# Side-chain swaps in a nanobody designed against an anti-sigma factor antagonist

The target is an anti-sigma factor antagonist from Oceanidesulfovibrio.

Target sequence: MQIETTQKNGVIVVRMKARELAYSVCEEFQHAMEELLASGHSTLLIDFSTIEFMDSSGIGTLISLRNKAHEKGGEVALARIAASVQKVLRITQLDKIFPVYDELEHGVRELAAR

Starting nanobody, numbered sequentially along the chain: QVQLQESGGGLVQPGGSLRLSCAASGDIFNILMLGWYRQSPGKQRELVATIYDNGETQHVYSVKGRFTISRENAKNAWYLQMNSLKPEDTGVYYCHAFTFSFQSSWGQGTQVTVSS

Modelled complex:
């Protein structure tokens, strides 16, 4: 899984180069995110524009990342979520604990204003 | 905690059918979603199908139309009905439970072998 990051106004925008956030890729994703946190980047906006599917491993990884970011005073938000993934977020009630944005720029502005 | 035990694997010819069972015990009312995963030799474990607490299901493309995940509430059991089996379906099949407290439990796996 390739991951690209850019920094805007203290927010790290994370772009995943995969069609799924699932068991086979979650270890690589978790490792990359933990490196960002260790480098002092605790406010993350994750771009889901390429993600068509997410399983329980993906869900657990996002929750763990959120908890670690919160421990450092930061936040994890999600952006550009396809309908199939948004359905999973609703069923699992993750849409109540993660900020979700339709557009990357809106998410950056909201996260930076904090 | 949730404990899981798979059964129903075996040797079957191409085109055949098997039904895998996953029996759950412990904190079973806390299960948010249950999945079937498989691992072929030399490959990573991959999702096959998921059933959520609300009864909705998802199946990966490679098994859509051939496999069906289901639940029998009276027996605290989940099933994977596998039809039209192909040699590439060979692998160890695992039952996985994910709870409302975001905890994972795995079964020990059951071997499915599809060969002539």
């Amino acid at each position: 899984m390739q991951i690209e990051t850019t920094q805007k106004n203290g927010v790290i925008v994370v772009r995943m180069k995969a069609r799924e956030l699932a068991y086979s890729v979650c270890e690589e994703f978790q490792h990359a995110m933990e490196e960002l946190l260790a480098s002092g980047h605790s406010t993350l906006l994750i771009d889901f524009s390429t993600i068509e599917f997410m399983d329980s491993s993906g869900i657990g990884t996002l929750i763990s990342l959120r908890n670690k970011a919160h421990e450092k005073g930061g936040e994890v938000a999600l952006a550009r979520i396809a309908a199939s993934v948004q359905k999973v977020l609703r069923i699992t009630q993750l849409d109540k604990i993660f900020p979700v944005y339709d557009e990357l720029e809106h998410g950056v502005r909201e996260l930076a204003a904090r | 905690q949730v404990q899981l035990q798979e059964s129903g694997g075996g040797l079957v010819q191409p085109g055949g059918s098997l039904r895998l069972s996953c029996a759950a015990s412990g904190d079973i009312f806390n299960i948010l979603m249950l999945g079937w995963y498989r691992q072929s030799p030399g490959k990573q474990r991959e999702l096959v199908a998921t059933i959520y607490d609300n009864g909705e299901t998802q199946h990966v493309y490679s098994v859509k139309g051939r496999f069906t995940i289901s639940r029998e509430n009276a027996k605290n059991a989940w099933y994977l009905q596998m039809n039209s089996l192909k040699p590439e379906d060979t692998g160890v099949y695992y039952c996985h439970a994910f709870t409302f407290s975001f905890q994972s439990s795995w079964g020990q796996g059951t071997q499915v072998t599809v060969s002539s």

Nothing here is measured in the laboratory: structures and binding outcomes alike are a model's predictions.

## Round 1: F100R + F102G

F100R + F102G leaves the nanobody less likely to bind, by the model, than the starting design, which remains the running best. In the binder's CDR3, F100 has no steady partner, while F102 rests on target I63. The variant adds a charge and removes both rings, but it has no reliable pose to show which change matters.

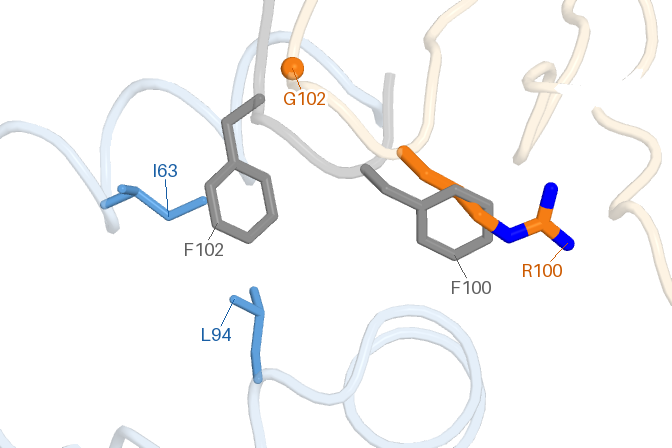
F102G and F100R near target I63 and L94, with old side chains in gray, new ones in orange and target residues in blue. Here and below, any dashes link polar atoms that lie close in one sampled model; the description keeps to bonds found in a majority of the models.

## Round 2: L32I + M33Q

The model rates L32I + M33Q far less likely to bind. In CDR1, binder L32 touches target T92, and M33 lies against target S56 and I59. Glutamine puts a polar amide where methionine meets a hydrocarbon side chain, a plausible cost, although the variant's placement is too uncertain to confirm it.

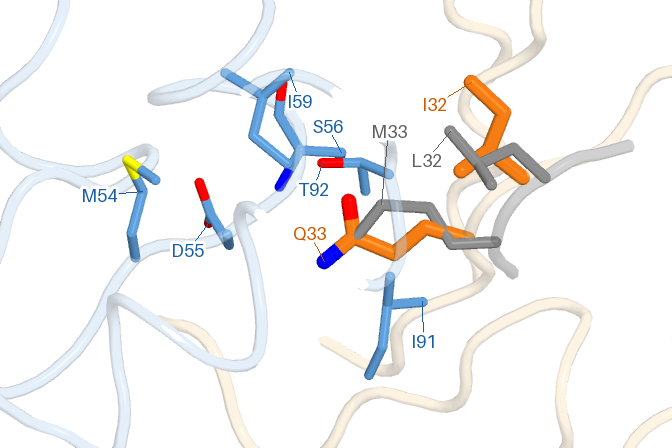
M33Q and L32I beside target S56, I59, I91 and T92.

## Round 3: Y52V + N54L

With Y52V + N54L, the predicted chance of binding falls sharply. Both positions are in CDR2, where binder Y52 leans on target I91 and N54 only grazes it. Valine may be too short to replace the ring against this helix, but no dependable complex is available to test the idea.

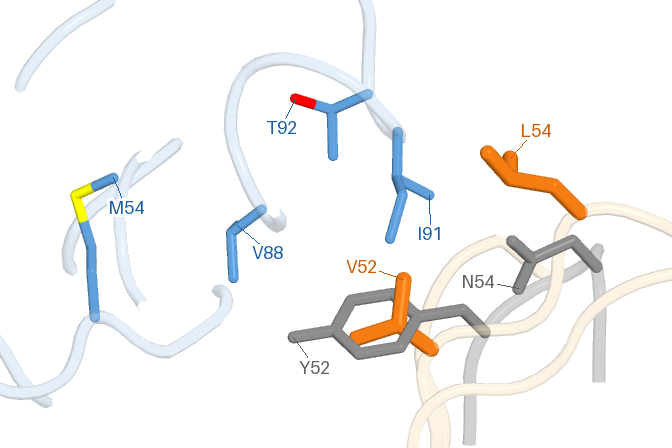
Y52V and N54L near target V88, I91 and T92.

## Round 4: F98D + F102L

F98D + F102L is less likely to bind, according to the model, and its pose is unresolved. Binder F98 in CDR3 covers target S56, I59 and G60, while F102 meets target I63. Leucine keeps position 102 hydrophobic. Aspartate at 98, however, would bring a charge to an uncharged stretch of helix, probably shedding water with little in return.

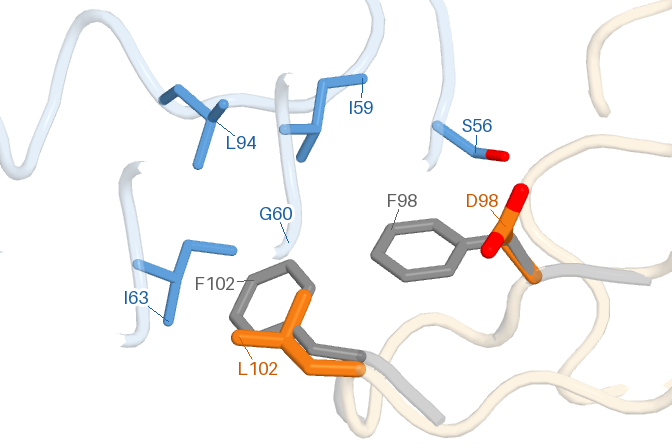
F98D and F102L laid onto the earlier design's pose, near target S56, I59, G60 and I63.

## Round 5: Y52F + Q58V

Binding becomes much less likely in the model with Y52F + Q58V. Binder Y52, which contacts target I91, loses only its hydroxyl. Q58, also in CDR2, brushes target F53, S84 and V88 and becomes shorter and nonpolar. The original contacts do not explain so large a drop, and the new ones cannot be established.

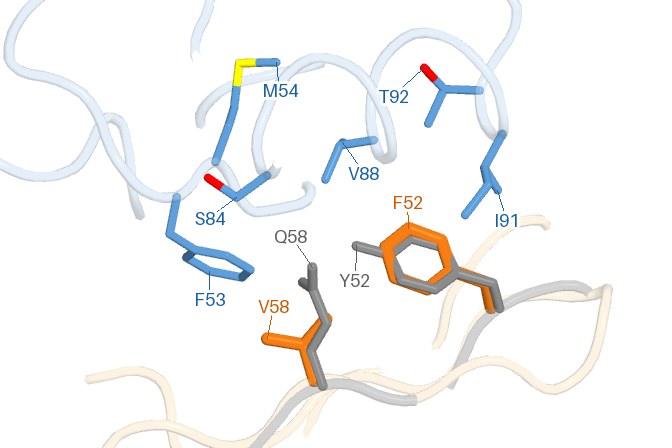
Y52F and Q58V near target F53, S84, V88 and I91.

## Round 6: L32I + S101G + F102G

L32I + S101G + F102G gives a design the model finds far less likely to bind. The swaps reshape the binder's contact with target T92 and remove its ring from target I63; S101 has no stable partner to lose. Adjacent glycines could make CDR3 too flexible, though this is conjecture without a trustworthy pose.

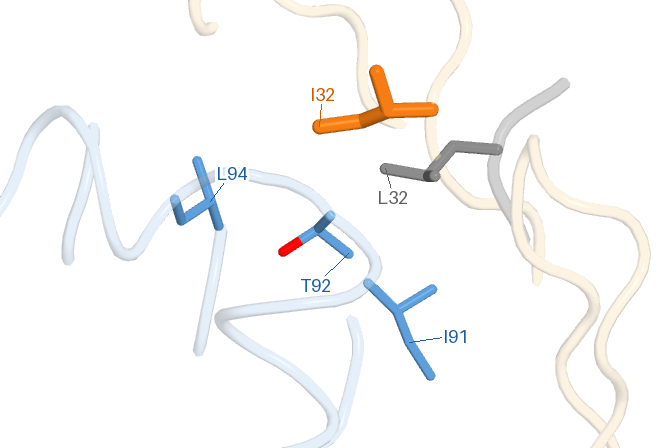
L32I beside target I91, T92 and L94.

## Round 7: L32I + Y52L + F98W

For L32I + Y52L + F98W, the modelled likelihood of binding is much lower. The binder's contacts with target T92, I91 and the S56–G60 stretch all change at once, and no clear binding mode emerges. Tryptophan may be too bulky over target G60, where the helix backbone is exposed. L32I recurs in the large losses but is never tested alone.

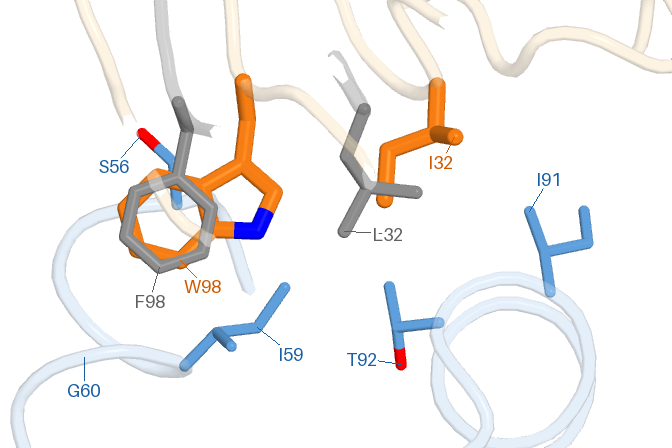
F98W and L32I near target S56, I59, G60 and T92.

## Round 8: L32V + Y52F + Q58T

The model considers L32V + Y52F + Q58T less likely to bind than the running best. Each swap trims a binder side chain: the leucine on target T92, the tyrosine on target I91 and the glutamine skirting target F53, S84 and V88. Small losses of fit might add up, but the variant cannot be placed with confidence.

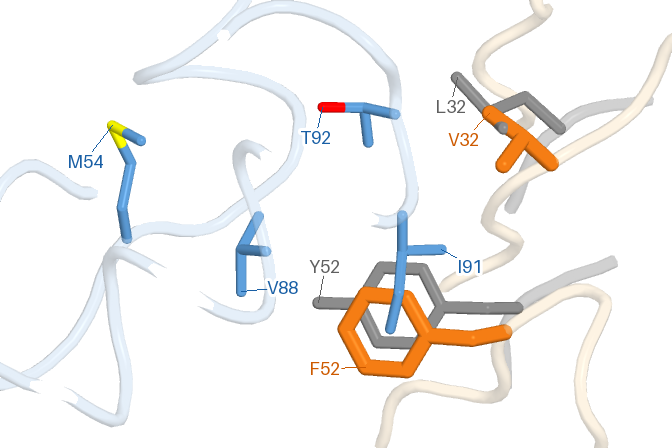
Y52F and L32V near target V88, I91 and T92.

## Round 9: L32V + E56D + F102W

L32V + E56D + F102W lowers the predicted chance of binding. Binder V32 keeps target T92 and adds I91, while W102 spreads from target I63 to Q93, L94 and I97. In CDR2, the shorter D56 retains the salt bridge to target K87 but no longer rests on I91.

Elsewhere, binder F98 trades target S56 for I63, H96 settles against target S56, and F100 reaches target Q93. The rearrangement may offset the added surface, but the contacts alone do not account for the loss.

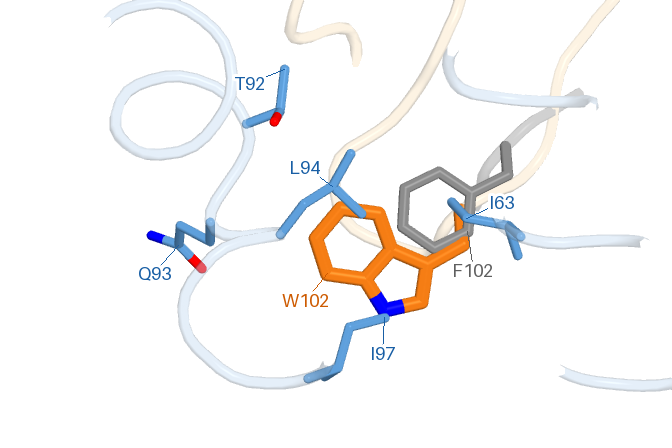
F102W among target I63, T92, Q93, L94 and I97.

## Round 10: Y52F + F102I

Y52F + F102I is also less likely to bind, by the model. Binder F52 holds target I91 and adds V88, and I102 stays on target I63. Binder N54 moves closer to target I91, and framework V60 meets target F53. These largely nonpolar pairings look reasonable and offer no explanation for the decline.

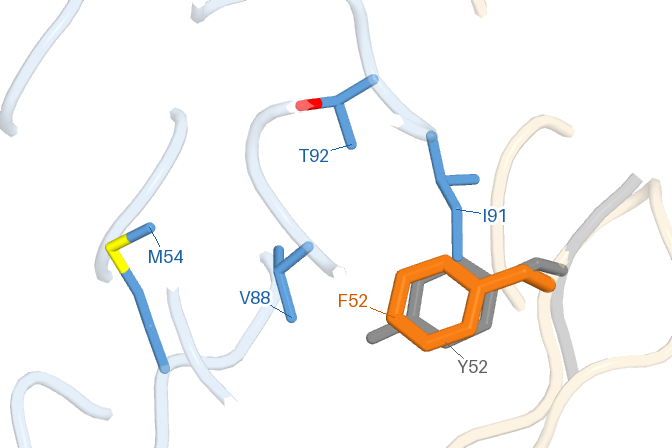
Y52F beside target M54, V88, I91 and T92.

## Round 11: E56D + Q58G

The predicted chance of binding drops steeply with E56D + Q58G, and the pose becomes uncertain. Binder E56 pairs with target K87 and touches I91. Aspartate can preserve that salt bridge, as round 9 shows, so suspicion falls on the combination. Glycine at 58 removes light contacts with target F53, S84 and V88 and may loosen the strand that positions the acid.

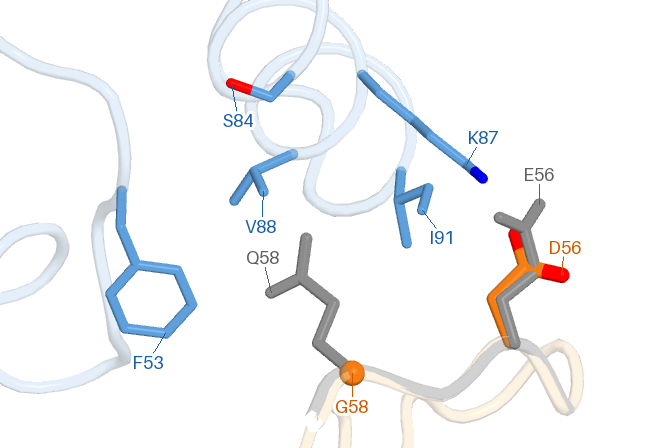
E56D and Q58G laid onto the earlier design's pose, near target F53, S84, K87, V88 and I91.

## Round 12: Y52A + F102K

By the model, Y52A + F102K is far less likely to bind. Alanine strips away the binder ring that covers target I91, and lysine introduces a charge near target I63. Either could poorly suit an exposed isoleucine, but no credible pose separates their effects.

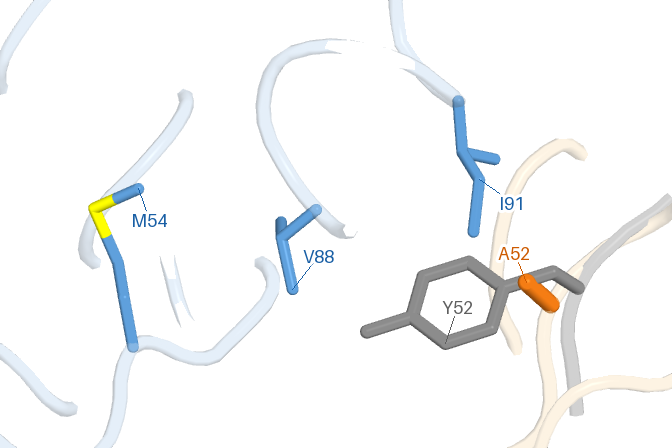
Y52A near target M54, V88 and I91.

## Round 13: Y52F + F98Y + F102L

Y52F + F98Y + F102L makes binding less likely in the model and leaves the binder's position in doubt. The side chains facing target I91 and I63 stay hydrophobic, while the ring over target S56, I59 and G60 gains a hydroxyl. As with tryptophan, there may be little room for a larger group at binder position 98.

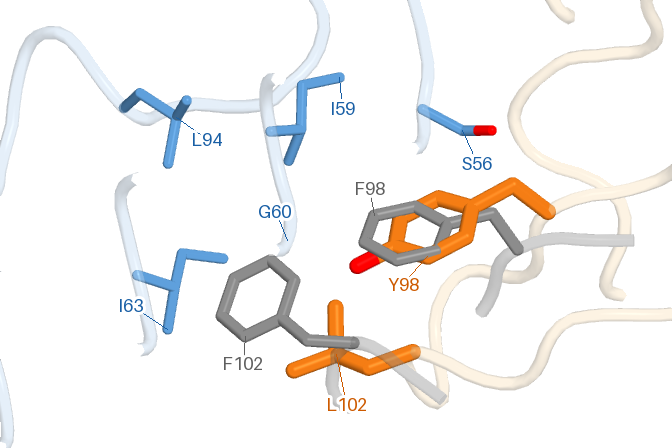
F98Y and F102L near target S56, I59, G60 and I63.

## Round 14: Y52M + Q58W + F102L

The model judges Y52M + Q58W + F102L much less likely to bind. A flexible chain replaces the binder ring on target I91, a large indole enters beside target F53, S84 and V88, and leucine faces target I63. Crowding at 58 or poorer packing at 52 could contribute, but the geometry is unsettled.

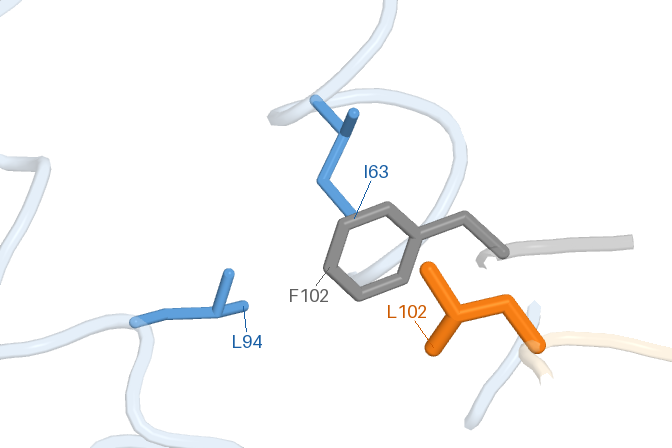
F102L near target I63 and L94.

## Round 15: L32Y + M33L + F102Y

L32Y + M33L + F102Y sharply reduces the modelled chance of binding, so the starting design is still the running best. The binder gains a ring by target T92, a branched chain by target S56 and I59, and a hydroxyl by target I63. CDR1 may not accommodate the new shapes, although no firm pose shows a clash.

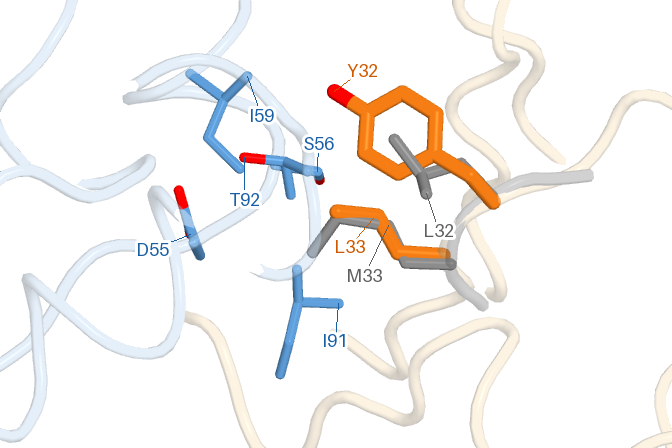
M33L and L32Y near target S56, I59, I91 and T92.

## Round 16: D53I + F98V + F102G

D53I + F98V + F102G is far more likely to bind, by the model, and becomes the running best. In CDR2, binder D53 has no steady partner, whereas I53 grazes target I91. V98 keeps target S56 and G60 but gives up I59, and G102 only skims target G60, I63 and S64.

New contacts appear elsewhere. The backbone of binder S101 forms a hydrogen bond with target N67, Y52 reaches target V88, and H96 rests against target S56. Removing two rings may let CDR3 lie closer to the helix, and removing the aspartate may ease burial near target I91. No swap can be credited alone, particularly as F102G also appears in the losses of rounds 1 and 6.

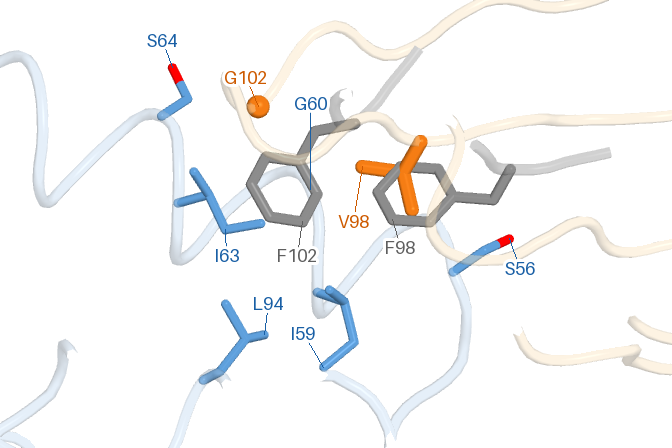
F98V and F102G along target S56, I59, G60, I63 and S64.

## Round 17: I53F + V98I

I53F + V98I leaves the predicted chance of binding essentially unchanged, and the round 16 design stays the running best. Binder F53 meets target Q93, in place of the faint isoleucine contact with I91. Binder I98 keeps target G60 but loses S56. Both positions may tolerate some variation among hydrophobic residues, or a gain and a loss may cancel.

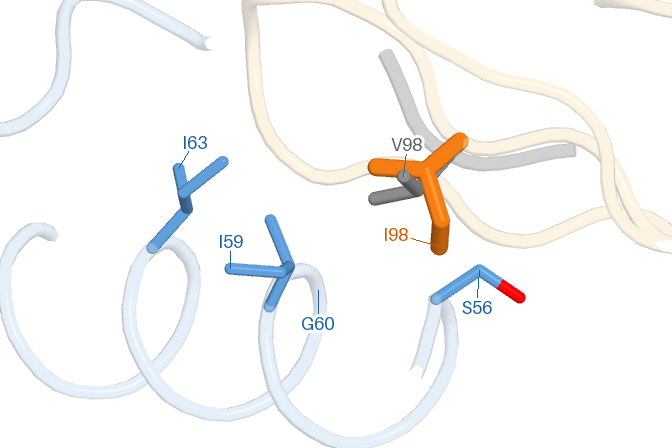
V98I beside target S56, I59, G60 and I63.

## Round 18: M33V + F100R

With M33V + F100R, the model finds binding more likely, and both swaps join the running best. Binder V33 retains methionine's contacts with target S56 and I59, using a shorter chain with less freedom to lose on binding. R100, like the phenylalanine before it, lightly touches target I63 and T92, and it also brushes Q93.

Arginine may suit this partly exposed edge, but the contacts change too little to assign the gain. F100R is also part of the round 1 loss, so its effect may depend on its neighbours.

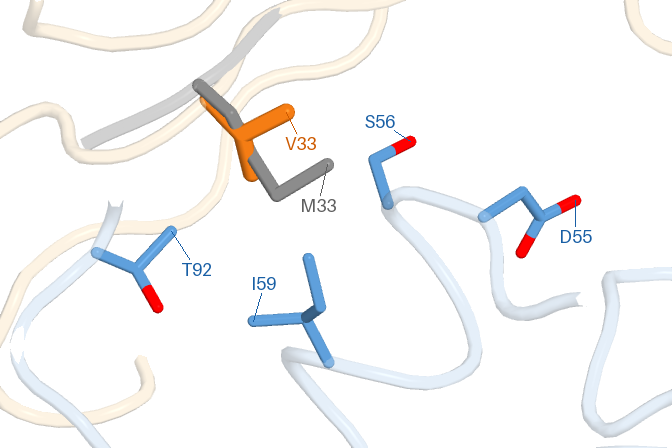
M33V near target D55, S56, I59 and T92.

## Round 19: N54H + E56D + G102V

N54H + E56D + G102V is far less likely to bind, in the model's estimate, and is not carried forward. Binder N54 sits against target I91, which H54 hardly reaches. D56 touches I91 but loses the salt bridge to target K87. V102 presses on target I63, S64 and N67, and the backbone hydrogen bond from binder S101 to N67 disappears. Valine may prop the loop away from the helix, and the lost polar links plausibly outweigh the added packing.

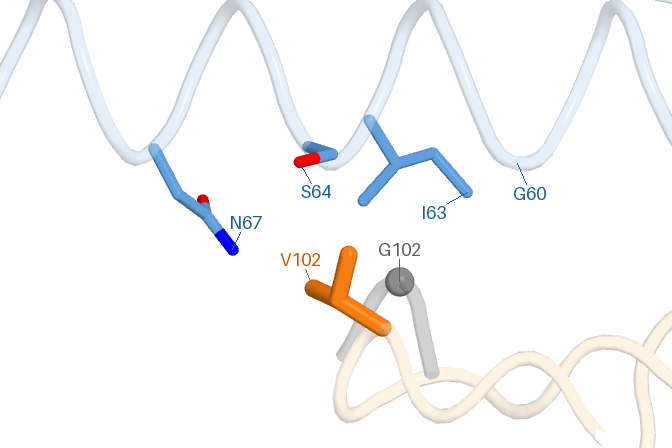
G102V beside target G60, I63, S64 and N67.

## What the target wants from a binder

The best design overall is that of round 18, carrying M33V + D53I + F98V + F100R + F102G. By the model, it is far more likely to bind than the start, and its interface is confidently predicted.

Final sequence: QVQLQESGGGLVQPGGSLRLSCAASGDIFNILVLGWYRQSPGKQRELVATIYINGETQHVYSVKGRFTISRENAKNAWYLQMNSLKPEDTGVYYCHAVTRSGQSSWGQGTQVTVSS

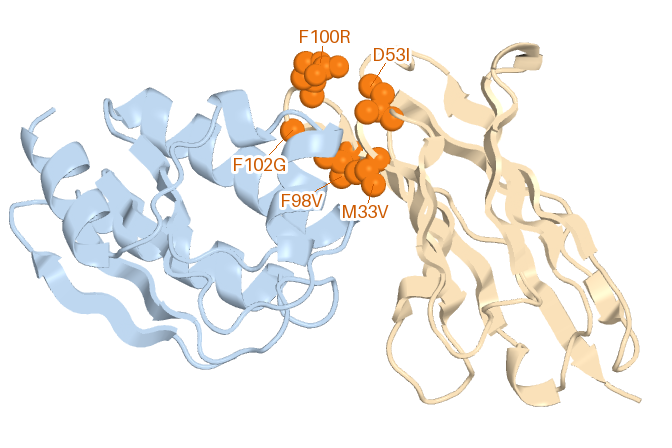
The final complex, with the target in pale blue, the binder in pale orange and side chains that differ from the start as orange spheres.

Along the target helix from S56 to N67, the predictions favor compact side chains. Binder V33 covers target S56 and I59, V98 covers target S56 and G60, and H96 hydrogen-bonds to target S56. Glycine at binder 102 appears to leave room for the S101 backbone to bond with target N67.

At the helix from K87 to T92, they favor hydrophobic cover beside a charge pair: binder Y52 on target V88 and I91, N54 on target I91, L32 on target T92, and E56 reaching target K87. Binder 53 accepts isoleucine or phenylalanine, and arginine is accommodated at 100.

The binder's framework, never varied, supplies the rest. Y37, R45 and W106 surround target Y23, L47 meets target F53 and D55, and Y37 hydrogen-bonds to target D55, S56 and S57.

The predictions argue against charge or large rings at binder 98, and against added bulk at 102 once the loop reaches target N67. Every variant that replaces L32, Y52, E56 or Q58 also fares worse, though always with other swaps present. Overall, close fit and intact polar links appear to count for more than extra contact surface.